# Fitting a nanobody to a Bacteroidota endonuclease

This site on a Bacteroidota endonuclease posed a problem of mixed chemistry. Aromatic and aliphatic side chains lay beside acidic groups and exposed backbone, so a binder had to cover greasy surface while satisfying polar atoms that would otherwise bond to water. The starting binder was a 116-residue nanobody. All structures here were computed rather than measured, so read every effect on binding as a prediction.

Target sequence, possibly one domain of the enzyme: MHQYYVYIVTNPERTVFYTGVTNDLEQRIIEHYLNKGRRKTFAGKYYCYNLIFYEAFQYINNAIAREKEIKGWNRKKKLTLIEAVNPSLTFFNAQLFDGWPPKEITTR

Starting nanobody: QLQLVESGGGLVQAGGSMRLSCAASGSISVLFIGWHRQAPGKQRELVAAIVLTSEDYDDSVKGRFTISRDNTKNTVYLQMNSLKVEDTAVYYCARARLSNFEATYWGQGTQVTVSS

Structure prediction before any mutation:
Amino acid sequence: MHQYYVYIVTNPERTVFYTGVTNDLEQRIIEHYLNKGRRKTFAGKYYCYNLIFYEAFQYINNAIAREKEIKGWNRKKKLTLIEAVNPSLTFFNAQLFDGWPPKEITTR
Amino acid sequence: QLQLVESGGGLVQAGGSMRLSCAASGSISVLFIGWHRQAPGKQRELVAAIVLTSEDYDDSVKGRFTISRDNTKNTVYLQMNSLKVEDTAVYYCARARLSNFEATYWGQGTQVTVSS
Repeated sequence: MHQYYVYIVTNPERTVFYTGVTNDLEQRIIEHYLNKGRRKTFAGKYYCYNLIFYEAFQYINNAIAREKEIKGWNRKKKLTLIEAVNPSLTFFNAQLFDGWPPKEITTR
Repeated sequence: QLQLVESGGGLVQAGGSMRLSCAASGSISVLFIGWHRQAPGKQRELVAAIVLTSEDYDDSVKGRFTISRDNTKNTVYLQMNSLKVEDTAVYYCARARLSNFEATYWGQGTQVTVSS
């Protein structure tokens, strides 16, 4: 069973990509959203909370190796990977959370 | 709310094949969708799951069952081949969280009965 995810989030304009790895993708996306505009993290500084890609892994070492590989790619190579499963760069957030953002975090 | 409706169950002889369908009321292209089964007197168990482009199978069905998804029809399929009497169960389609696989919504179930 898969428990680790390598993912790519972007800002609303799709000009900045952030690659991460996690064992709790839904919670990590919420954290990115709650940190938007906060300068102590790259994803926060550049408003990267819109999920456009993920890959599932059974073993954490494979996920870490994949995250490191993707982080080293230029934008064009990242887009080639993303567009193979998400040609329109559609944000997955609304489907994944049954609406975006979730109600319990919008009261903040 | 996402709704899931299972169909395609019935009676089949051992060694036979059957395809189950899980029709969704909305887009499921990026969701964790799983087929579970519950045999009489047993706990419900995950037998196959699809996550974006990844598939995962319980060892008891690996090589015999294939999960697939048609995003244009918002439908997930379970192709069951080489069926055995022990595959007899109610089969459920479920949407689950990616992080811990807890089902957040279940379909109504479809009965599969494998006779010898």

Numbering runs sequentially along each chain and follows no antibody scheme. Initially, the binder's CDR1 loop lay against target Phe92, Gln95 and Leu96, while CDR2 met target Tyr54 and the N-terminus. CDR3 reached that terminus too, along with the target's acidic Asp24, Glu26 and Asp98. Each trial altered the best binder so far, called the parent sequence.

1. In our computational screen, Glu55Ile was predicted to leave binding about unchanged. This CDR2 glutamate only grazed target His2, as did the isoleucine, suggesting that its charge mattered little at the edge of the interface.

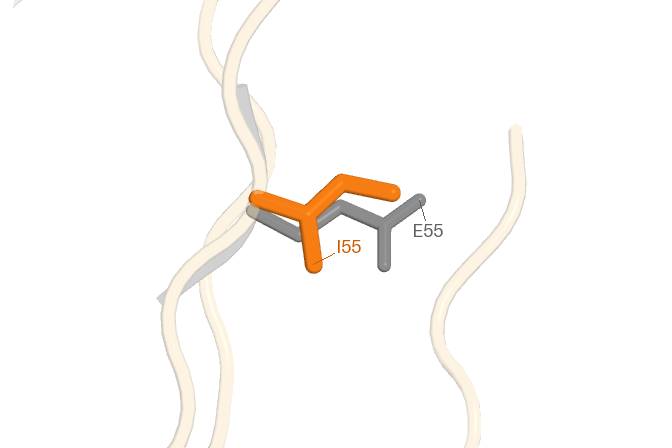
Glu55Ile, with the old side chain gray and the new one orange; target residues, blue in other close-ups, are too distant to be drawn. Throughout, dashed lines are the polar contacts of just the one model drawn; some don't hold up in repeat predictions, and the text doesn't count them.

2. The Val51His variant was expected to bind on par with the parent sequence. In CDR2, valine had rested against target Tyr54, whereas histidine met target Ala56. Binder Leu52 gained contact with target Val85, but binder Ser29 lost a hydrogen bond to target Gln95. These exchanges may have balanced out, and the substitution was not kept.

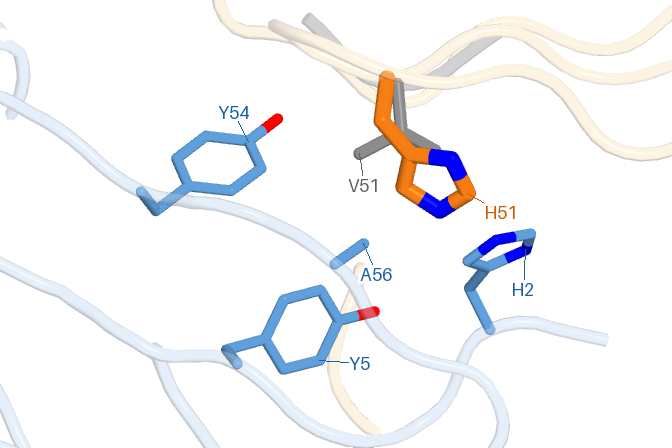
Val51His with target His2, Tyr5, Tyr54 and Ala56.

3. As for Ile28Val, it greatly improved predicted affinity and was carried forward. Both residues made the same backbone hydrogen bond from CDR1 to target Gln95, and the only gain was between binder Leu52 and target Val85. The smaller side chain may have let the loops settle differently, but the contacts did not explain so large an effect.

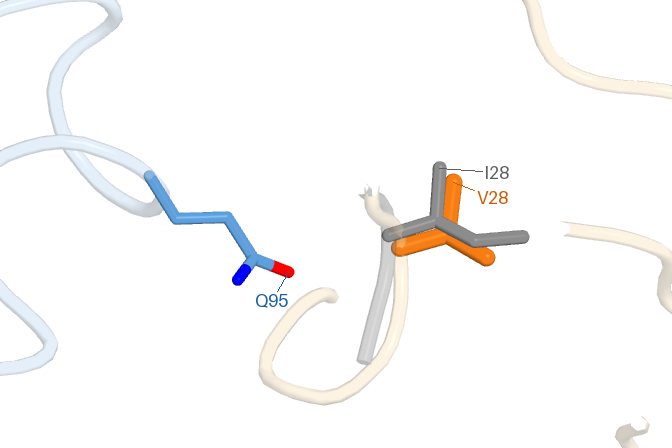
Ile28Val with target Gln95.

4. Once Glu55Thr/Phe101Gly was introduced, the nanobody became a far weaker binder in the model. Threonine skimmed target His2 as glutamate had. In CDR3, Phe101 had covered target Met1, His2 and Gln3, whereas glycine held no lasting contact. Binder Leu52 also lost its backbone hydrogen bond to target Tyr54. Removing the ring was a plausible cause, though this trial did not separate the substitutions.

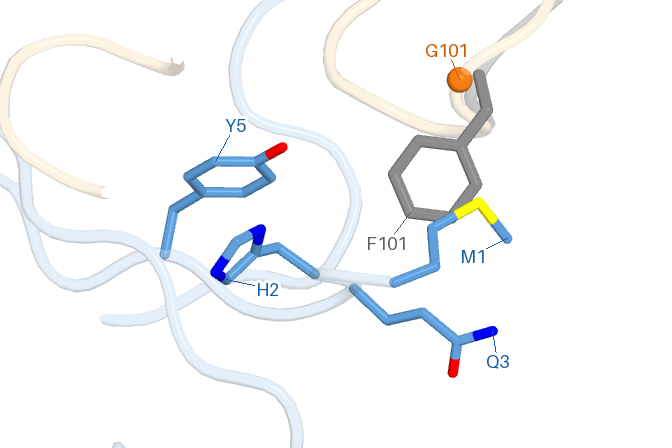
Phe101Gly with target Met1, His2, Gln3 and Tyr5.

5. Within the binder, Thr53Asp sharply decreased predicted affinity. This CDR2 threonine had brushed target Val85 and the strand from Phe53 to Ala56. Aspartate made no stable contact, and neighboring binder Leu52 lost its hydrogen bond to target Tyr54 and its contact with Val85. Repulsion from target Glu55 may have displaced the loop. New hydrogen bonds from the binder's N-terminus to target Asp98 evidently did not compensate.

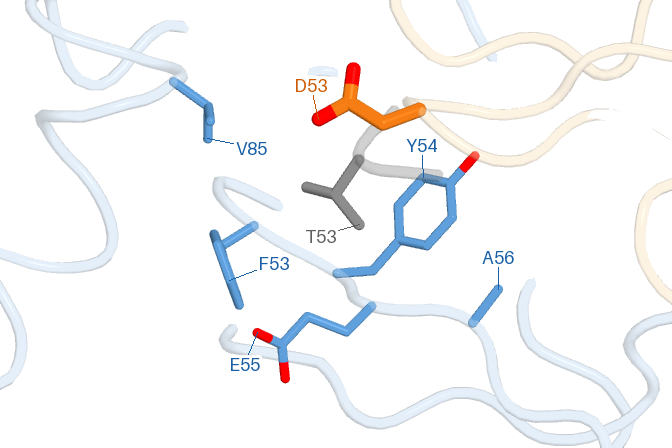
Thr53Asp with target Phe53, Tyr54, Glu55, Ala56 and Val85.

6. In our screen, Val30Gln was predicted to weaken binding severely. In CDR1, valine had nestled against target Phe92 and Gln95 while its backbone hydrogen-bonded to Tyr54 and Gln95. The variant could not be placed reliably on the target, perhaps because a longer, polar side chain did not fit where the backbone approached so closely.

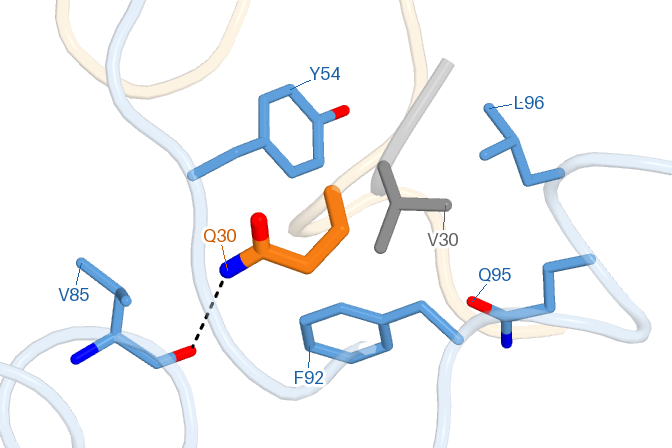
Val30Gln with target Tyr54, Val85, Phe92, Gln95 and Leu96.

7. The Phe101Ile variant was expected to bind more weakly than the parent sequence. Phenylalanine had lain across target Met1, His2 and Gln3, but isoleucine only grazed the first two. Hydrophobicity alone therefore seemed insufficient, and a broad, flat ring probably suited this stretch better.

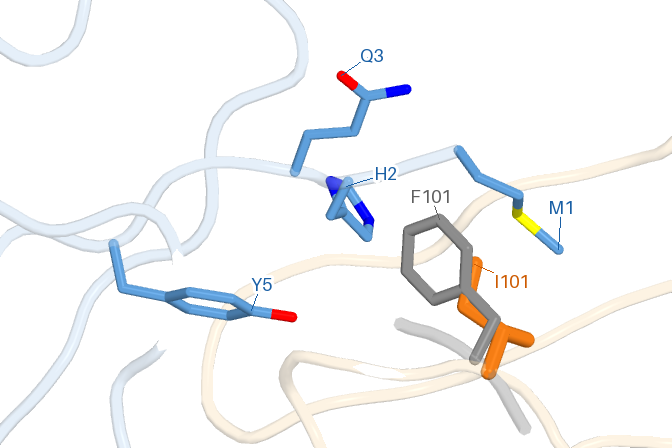
Phe101Ile with target Met1, His2, Gln3 and Tyr5.

8. As for Leu31Lys/Asp56Gly, the pair greatly weakened predicted affinity. Leu31 in CDR1 had leaned on target Gln95 and Leu96, and Asp56 in CDR2 on target Met1 and His2. No trustworthy binding arrangement emerged for the variant. Putting a charge beside a target leucine could have been costly, as could removing the aspartate side chain, but neither was tested alone.

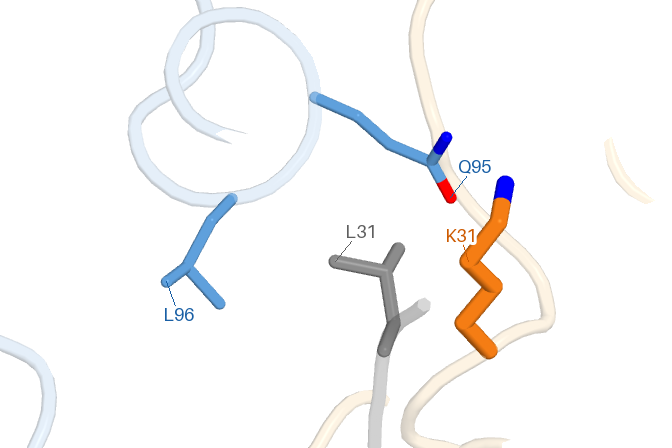
Leu31Lys, with the variant laid onto the earlier design's pose, beside target Gln95 and Leu96.

9. Once Val30Ala was introduced, the nanobody became a tighter predicted binder and the new parent sequence. Alanine kept the backbone hydrogen bonds to target Tyr54 and Gln95 and still touched Phe92. Binder Thr53 now met target Phe53 and hydrogen-bonded to the Tyr54 backbone, although some contacts disappeared, including binder Ser27's hydrogen bond to target Gln95. Alongside the glutamine result, this suggested a cramped spot where less bulk let CDR2 seat better.

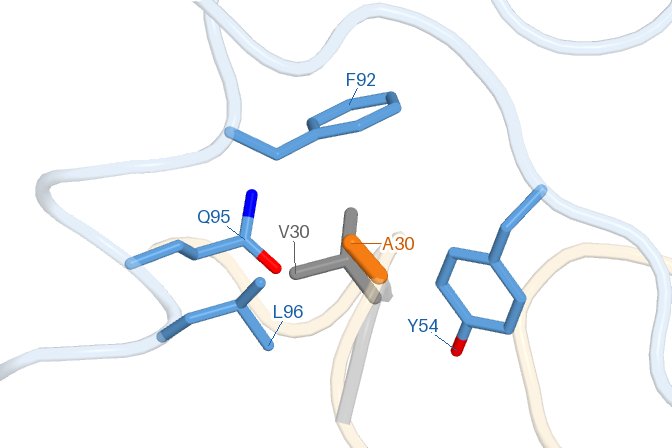
Val30Ala with target Tyr54, Phe92, Gln95 and Leu96.

10. Within the binder, Phe32Val/Val51Ile greatly decreased computed affinity. Position 32 in CDR1 had no persistent target contact before or after, and position 51 stayed against target Tyr54. However, hydrogen bonds from binder Thr53 to target Tyr54 and from binder Leu98 to target Glu26 were lost. Either substitution, or both, may have shifted the loops indirectly.

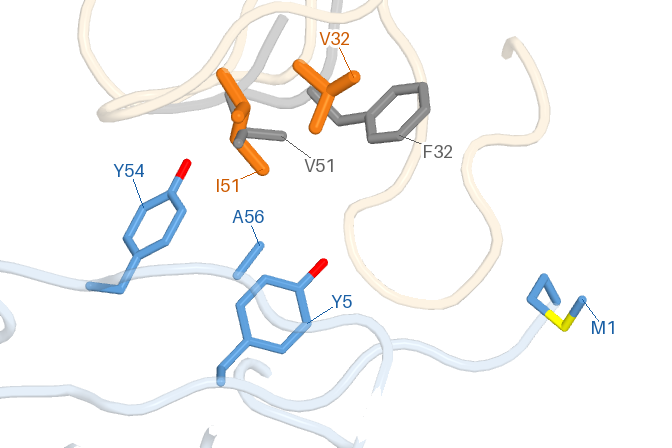
Phe32Val/Val51Ile with target Met1, Tyr5, Tyr54 and Ala56.

11. In our screen, Ser29Leu/Val51Thr was predicted to leave binding essentially unchanged. In CDR1, leucine gave up serine's side-chain hydrogen bond to target Gln95, kept the backbone one and reached target Phe92. Threonine, similar in shape to valine, remained against target Tyr54. New nonpolar contact may have offset the lost bond, and the parent sequence stood.

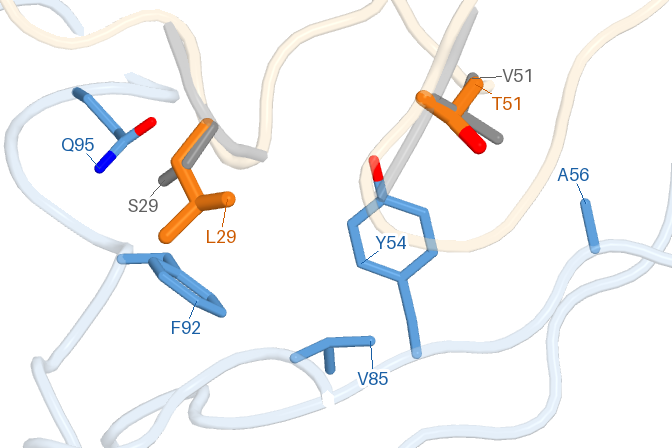
Ser29Leu/Val51Thr with target Tyr54, Ala56, Val85, Phe92 and Gln95.

12. The Leu52Trp variant was expected to bind far more weakly than the parent sequence. Leucine had sat among target Phe53, Tyr54, Val85 and Phe92. Tryptophan touched the same cluster and also hydrogen-bonded to Tyr54, but binder Thr53 lost its own bond to that residue and its contacts with target Phe53 and Glu55. The bulky indole probably pushed its neighbor off the strand.

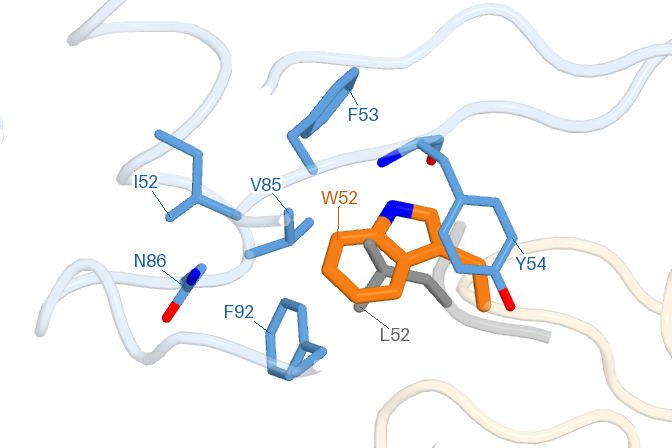
Leu52Trp with target residues including Phe53, Tyr54, Val85 and Phe92.

13. As for Val51Asn/Glu55Thr, it improved predicted affinity, and both substitutions were carried forward. Asparagine stayed against target Tyr54, while threonine lost glutamate's faint contact with target His2. Binder Ala30 and Arg97 gained contacts with target Gln95 and Glu26, respectively, and binder Asp56 left target His2. These small shifts did not clearly explain the gain, and neither substitution could be credited alone.

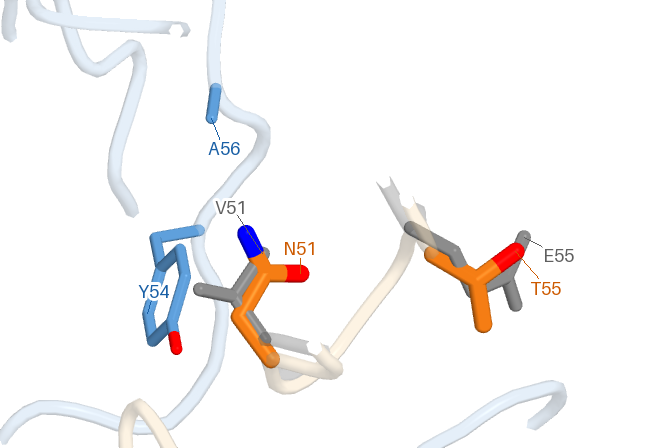
Val51Asn/Glu55Thr with target Tyr54 and Ala56.

14. Once Leu52Lys was introduced, the nanobody became a much weaker predicted binder. Leucine had occupied the cluster of target Phe53, Tyr54, Val85 and Phe92, whereas the lysine variant had no dependable modeled position. Burying a charge among those nonpolar groups would presumably have cost too much hydration.

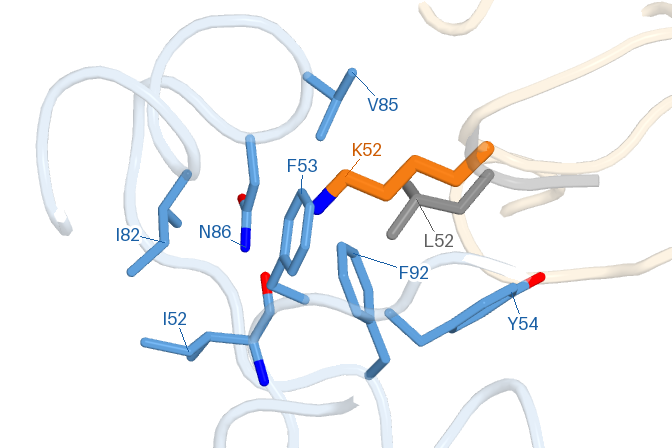
Leu52Lys, with the variant laid onto the earlier design's pose, near target Phe53, Tyr54, Val85 and Phe92.

15. Within the binder, Val28Ile did not appreciably alter predicted affinity, so valine stayed. Either residue only skimmed target Gln95, and binder Arg97 lost contact with target Glu26. Reversing the third trial thus failed to erase its large gain, suggesting that this position's effect depended on the surrounding sequence.

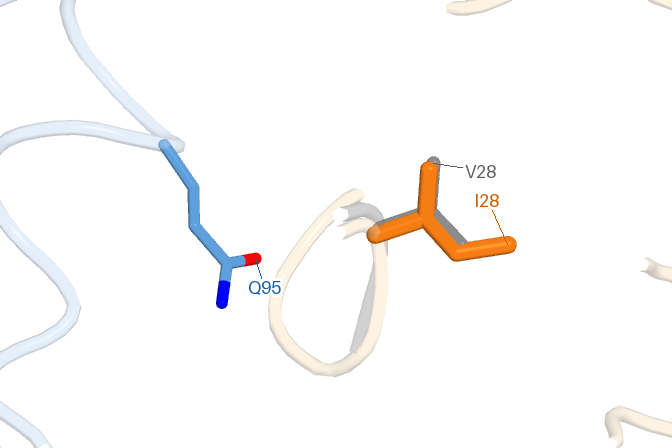
Val28Ile with target Gln95.

16. In our screen, Phe32Arg was predicted to leave binding about the same and was not kept. Neither side chain engaged the target steadily, which may explain why so different a residue was tolerated. Binder Leu98 replaced Arg97 against target Glu26, and binder Ala30 lost its side-chain contact with target Gln95.

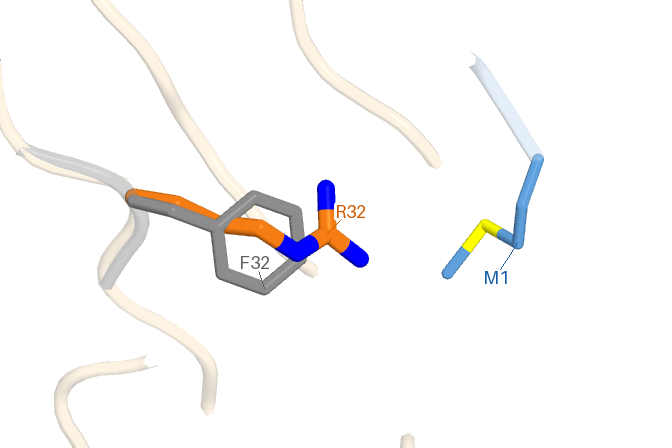
Phe32Arg with target Met1.

The best design came from trial 13 and carried Ile28Val/Val30Ala/Val51Asn/Glu55Thr. It was predicted to bind far better than the starting nanobody, with a confidently modeled interface.

Final sequence: QLQLVESGGGLVQAGGSMRLSCAASGSVSALFIGWHRQAPGKQRELVAAINLTSTDYDDSVKGRFTISRDNTKNTVYLQMNSLKVEDTAVYYCARARLSNFEATYWGQGTQVTVSS

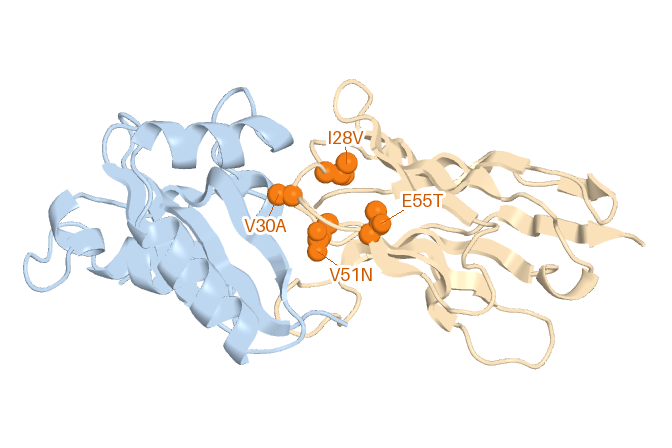
The whole final complex, with the target pale blue, the binder pale orange and side chains that differ from the start as orange spheres.

The predictions favored a close fit around target Tyr54, Phe92 and Gln95, secured by backbone hydrogen bonds. On the binder, that meant a small residue at 30, a medium-sized aliphatic one at 52, and a neutral threonine at 53 bonding to the target strand. An aromatic ring at binder position 101 best covered the target's N-terminus. Binder Leu31 against target Leu96, Arg95 paired with target Asp98, and Leu98 and Ser99 bonded to target Glu26 also carried the interface, though none was varied alone.

Binder positions 29, 32, 51 and 55 appeared more permissive, with Asn51 and Thr55 favored together and Val32 with Ile51 disfavored together. Valine at 28 matched or beat isoleucine. The predictions argued against a long polar side chain at 30, a positive charge or large ring at 52, an acid at 53, loss of the ring at 101, and Lys31 combined with Gly56.